User: A histidine lies among arginines and phenylalanines in this site on RNA 2',3'-cyclic phosphodiesterase from Chloroflexota. I have a three-helix minibinder for it.

Target: MVSDDREKLRTFIALPLPINWTEALTEAMDGLRREIHGGVRWVNPSGIHLTLKFLGATEAGMAPRIVSELAVALEGTKGPALSLSRLGTFPAGRNPRVIWAGIDGSTDGLDELFRRVEDTATGLGWPGERRPFRPHLTLGRVREQATAAQRRVIGETIANTSLPVAPVWRVDTVRLYRSELTPQGAIYSSLGEVKI

Starting binder: NKEEKQMTYLALQERLDQLDDRAFNSGFGDGDTEEGKEIERAFDRADRLLEKFKETGDPEFLEKAEKLIDEMEEFLNQ

How do they meet?

Advisor: All structures and binding outcomes here come from computation, not measurement. The binder's first helix runs past that histidine, His136, and the target's Phe54 and Arg141. Its second helix faces the target's Arg97 and Glu144, and its third ends near Arg131.

User: What does A11V/D47E do to the binder?

Advisor: It gives a predicted loss, so the starting design stays. In helix 1, Val11 rests on the target's Leu181, which alanine only grazed, but the binder's Met7 leaves that leucine and its Glu14 leaves the target's Ala186. In helix 2, Glu47 lies against the target's Glu144, as aspartate did. Either replacement could be responsible.

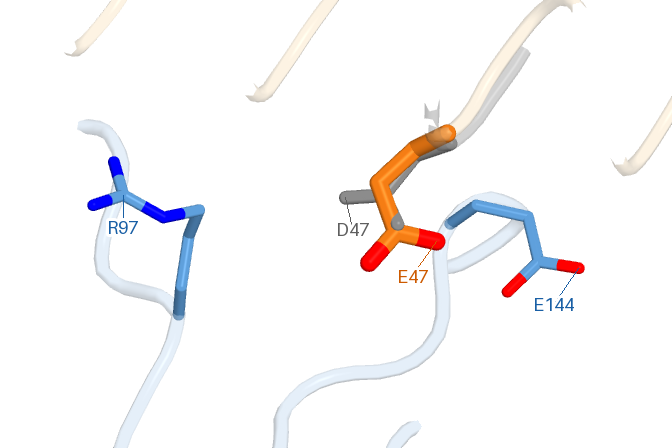
D47E near the target's Arg97 and Glu144, with the old side chain gray, the new one orange and target residues blue. In every panel, a dashed line is a polar contact in that particular model; a bond that most other predictions lack is treated as absent in the text.

User: And D30N/L76V?

Advisor: The modelled interface deteriorates sharply, and both are dropped. Uncharged Asn30, in a binder loop, trades a salt bridge with the target's Arg134 for contact with Phe90. In helix 3, Val76 lacks leucine's backbone hydrogen bond to the target's Arg131. The binder's Phe24 also loses its backbone bond to Arg134, and a new salt bridge from its Glu35 to Arg131 apparently cannot compensate.

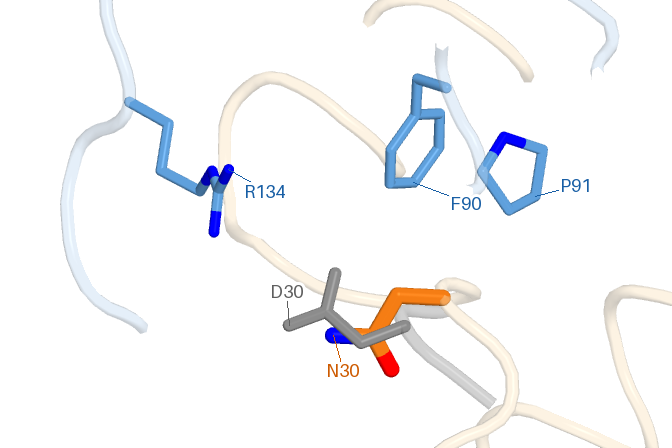
D30N with the target's Phe90, Pro91 and Arg134.

User: What about D20Q, in helix 1?

Advisor: It is predicted to be beneficial and becomes the best design so far. Glutamine still lies against the target's Arg97 and Val98, but gives up aspartate's salt bridge to Arg97. The binder's Asp44 now pairs with that arginine, while its Arg22 and Ser26 engage the target's Glu129. A neutral amide may let the surrounding polar groups find better partners.

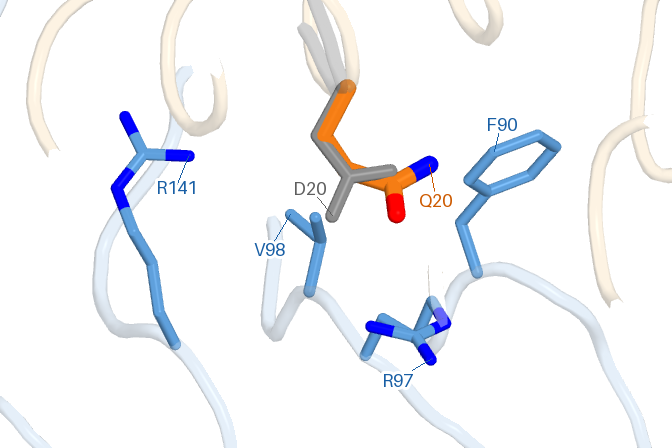
D20Q among the target's Phe90, Arg97, Val98 and Arg141.

User: Suppose that design takes D30N/D47I.

Advisor: The pair is predicted to be neutral and is not kept. Asn30 loses the salt bridge to the target's Arg134. Ile47 still touches the target's Glu144 but cannot pair with Arg97, as Asp47 does in this design. The binder's Arg22 also releases Glu129. Tolerance of D30N here casts suspicion on L76V in the earlier loss, though the backgrounds differ.

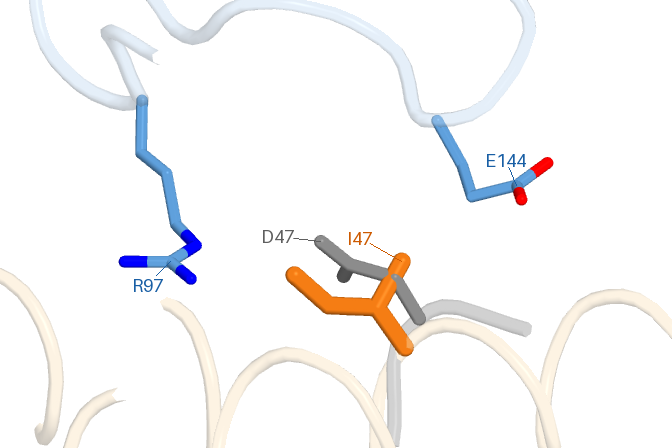
D47I beside the target's Arg97 and Glu144.

User: How does E51D fare, in helix 2?

Advisor: There is no predicted gain or loss, so Glu51 stays. Both acids sit close to the target's Glu144, and shortening the side chain presumably leaves any repulsion in place.

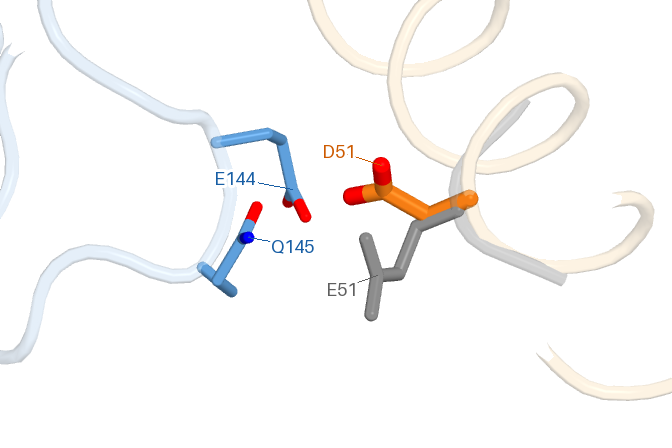
E51D near the target's Glu144 and Gln145.

User: And L10I, early in helix 1?

Advisor: It performs on a par in silico and is set aside. Isoleucine keeps leucine's contact with the target's Pro183 and also reaches Gly185. This loop seems to accept either hydrophobic shape.

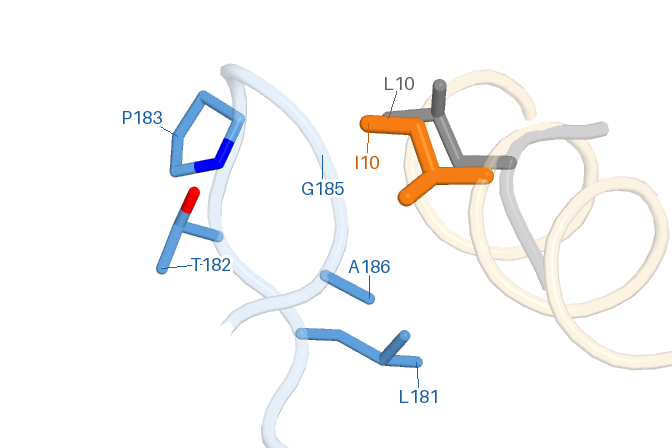
L10I beside the target's Leu181, Thr182, Pro183, Gly185 and Ala186.

User: What happens when D44K reverses a charge in helix 2?

Advisor: The modelled interface holds level, and Asp44 is retained. Lysine gives up the salt bridge to the target's Arg97 and only brushes Glu144, while the binder's Glu51 meets the target's Gln145. The binder's Asp47 also pairs with Arg97 in the best design so far, which may make this bridge dispensable.

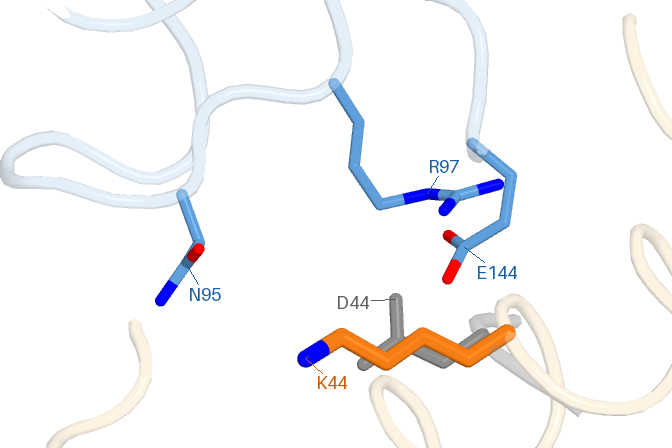
D44K with the target's Asn95, Arg97 and Glu144.

User: What about F28M, in the loop after helix 1?

Advisor: It is computed to be neutral, so phenylalanine remains. Methionine lies against the target's Arg131 as the ring did, suggesting that aromaticity is optional here. The binder's Arg22 and Ser26 lose their links to the target's Glu129 at no evident cost.

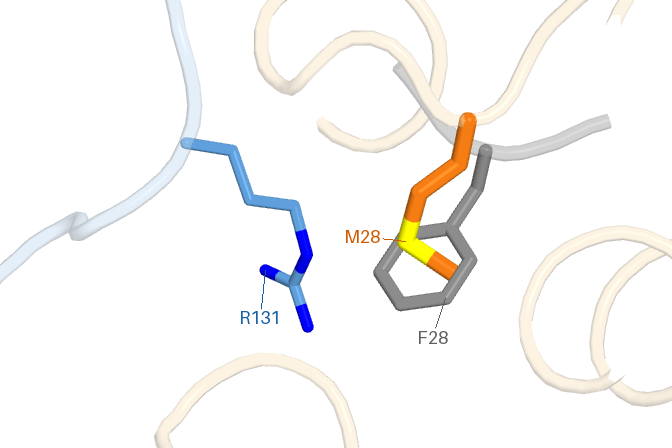
F28M against the target's Arg131.

User: How does D17E/L76R compare?

Advisor: It underperforms by a wide margin in silico and is discarded. In helix 1, Glu17 keeps aspartate's salt bridges to the target's Arg41 and Arg141. Arg76 gains one with the target's Glu129, which leucine hardly reached. However, hydrogen bonds from the binder's Glu14 to Tyr188 and from its Asn25 to His136 disappear, as does its Gln20 contact with Val98. The longer acid might shift helix 1, or losing leucine might unsettle the binder's fold; the pair cannot distinguish these.

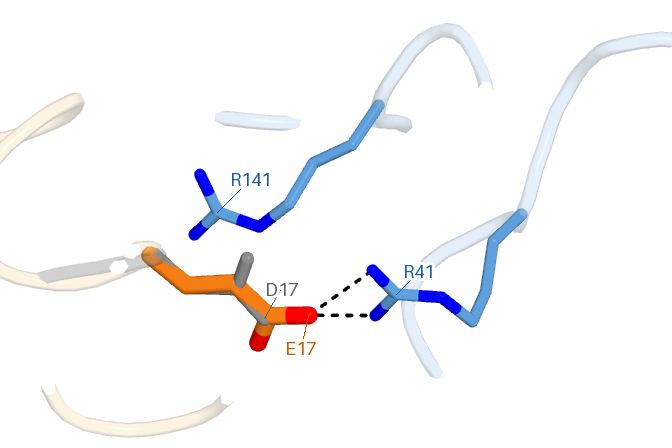
D17E with the target's Arg41 and Arg141.

User: And R22K/E51S?

Advisor: The predicted effect is negligible, and neither is adopted. In helix 1, Lys22 still rests on the target's Phe54 but lacks arginine's salt bridge to Glu129. Ser51 replaces a close approach of like charges with hydrogen bonds to the target's Glu144 and Gln145. The effects may cancel, or both may be small.

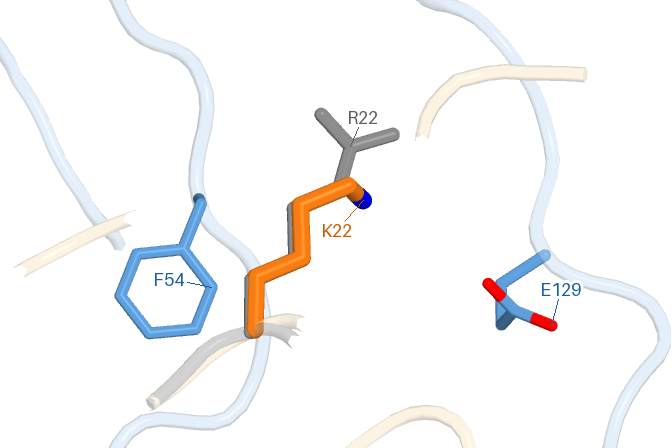
R22K near the target's Phe54 and Glu129.

User: What comes of L16F/F24Y, both in helix 1?

Advisor: The modelled interface improves, making this the best design so far, with D20Q carried along. Neither leucine nor phenylalanine at 16 touches the target consistently. Phe24 lay against the target's Phe90, Trp100, Arg134 and His136, with a backbone bond to Arg134; Tyr24 keeps Phe90 and otherwise contacts Arg97 and Val98. The binder's Gln20 leaves Val98, and its Arg22 leaves Glu129. A hydroxyl-bearing ring may suit this partly polar surface, but Phe16 could help through the binder's own packing, so the credit is unresolved.

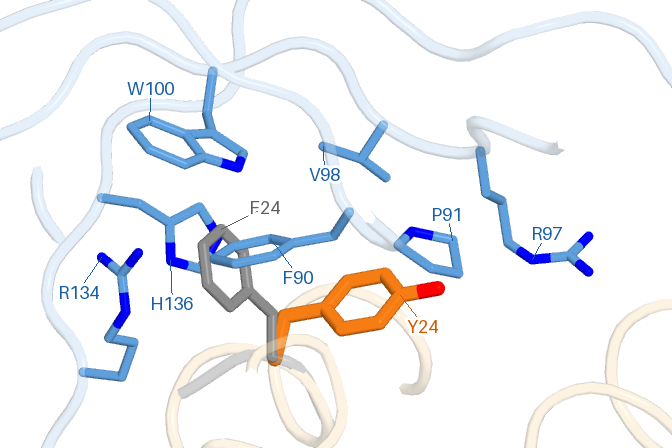
F24Y among the target's Phe90, Pro91, Arg97, Val98, Trp100, Arg134 and His136.

User: What does N25A/D44K do on that background?

Advisor: It is predicted to be neutral and is not carried forward. At the end of helix 1, Ala25 loses asparagine's hydrogen bonds to the target's His136 and Thr51 backbone, but keeps the backbone bond to Arg134 and touches Phe133. Lys44 exchanges the Arg97 salt bridge for contact with the target's Glu144. The binder's Asp21 also leaves Phe54, and its Tyr24 and Glu40 lose links to Arg97. The contacts do not explain why so much loss is tolerated.

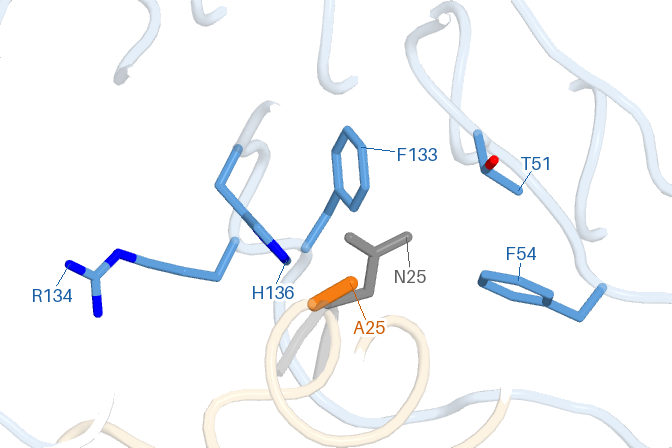
N25A with the target's Thr51, Phe54, Phe133, Arg134 and His136.

User: And G29F/F43N?

Advisor: This variant is computed to be unfavorable, so both original residues stay. The binder's loop Gly29 skims the target's Phe90, Pro91 and Ala92, whereas Phe29 finds no lasting partner. In helix 2, Asn43 touches the target's Arg97, as phenylalanine did. The binder's Gly27 gains a backbone bond to Pro132, but its Gln20, Asp21 and Asn25 lose contacts with Arg97, Phe54 and Thr51, respectively. The loop may need glycine's flexibility, or the helices may need Phe43's bulk.

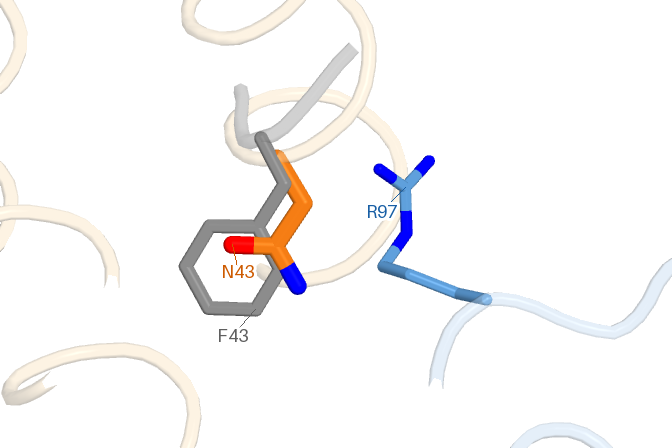
F43N beside the target's Arg97.

User: What about D44K alone, now that Tyr24 is present?

Advisor: Again the modelled interface neither improves nor deteriorates, and Asp44 stays. Lysine leaves the target's Arg97 for Glu144. The binder's Gln20 moves from Arg97 to Val98, and its Tyr24 and Glu40 lose links to that arginine. Across these variants, position 44 seems to accept either charge.

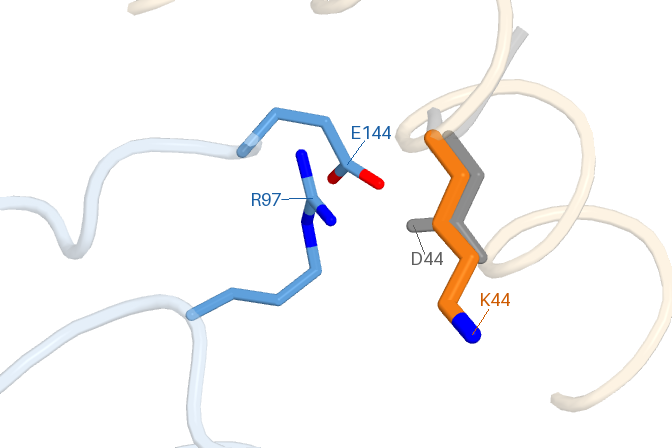
D44K with the target's Arg97 and Glu144.

User: And E40N, in helix 2?

Advisor: No clear gain or loss is predicted, so glutamate is kept. Glu40 touches the target's Pro91 and makes a salt bridge and a backbone hydrogen bond with Arg97; asparagine merely rests against Arg97. The binder's Gln20, Tyr24 and Phe43 lose contact with that arginine, but Gln20 reaches the target's Val98 and hydrogen-bonds to Arg141, perhaps compensating.

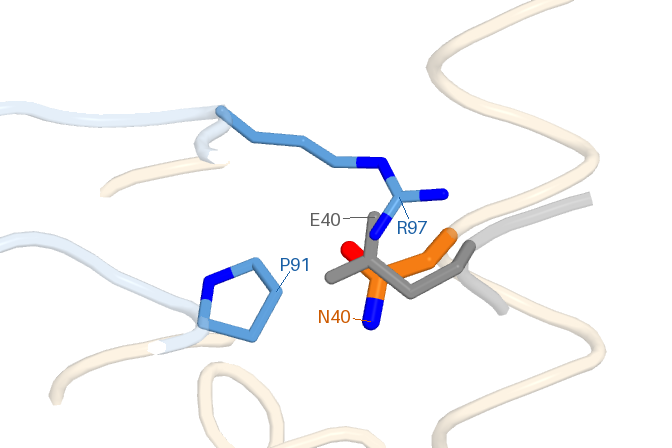
E40N near the target's Pro91 and Arg97.

User: Which design comes out best overall?

Advisor: The one carrying L16F/D20Q/F24Y. It outperforms the start in silico, and its interface is predicted with confidence.

Final binder: NKEEKQMTYLALQERFDQLQDRAYNSGFGDGDTEEGKEIERAFDRADRLLEKFKETGDPEFLEKAEKLIDEMEEFLNQ

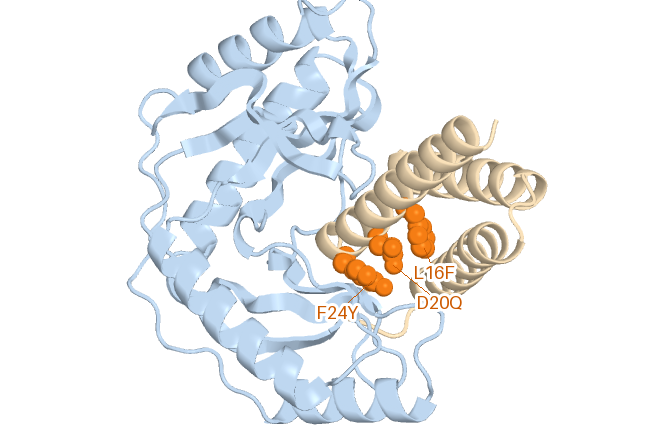
The whole final complex, with the target pale blue, the binder pale orange and side chains that differ from the start as orange spheres.

User: What does this target want from a binder?

Advisor: The predictions favor an interface carried by helix 1. The binder's Asp17 and Asp21 supply acids for the target's Arg141, with Asp17 also reaching Arg41. Its polar Glu14 hydrogen-bonds to Ser179 and Tyr188, and its Gln18 to Arg10 while resting on Phe54. None of these is varied alone, so their importance is inferred from contacts.

At binder position 20, the predictions favor neutral glutamine over aspartate, even beside the target's Arg97. They also favor tyrosine at 24, against the target's Phe90 and Val98, paired with phenylalanine at 16. Binder positions 10 and 28 accept the alternative hydrophobic side chains tried, and the individual salt bridges from 40 and 44 appear optional.

The combinations to avoid are those that replace Leu76, which both give large predicted losses, along with G29F/F43N and A11V/D47E, although no single replacement can be blamed in any of them.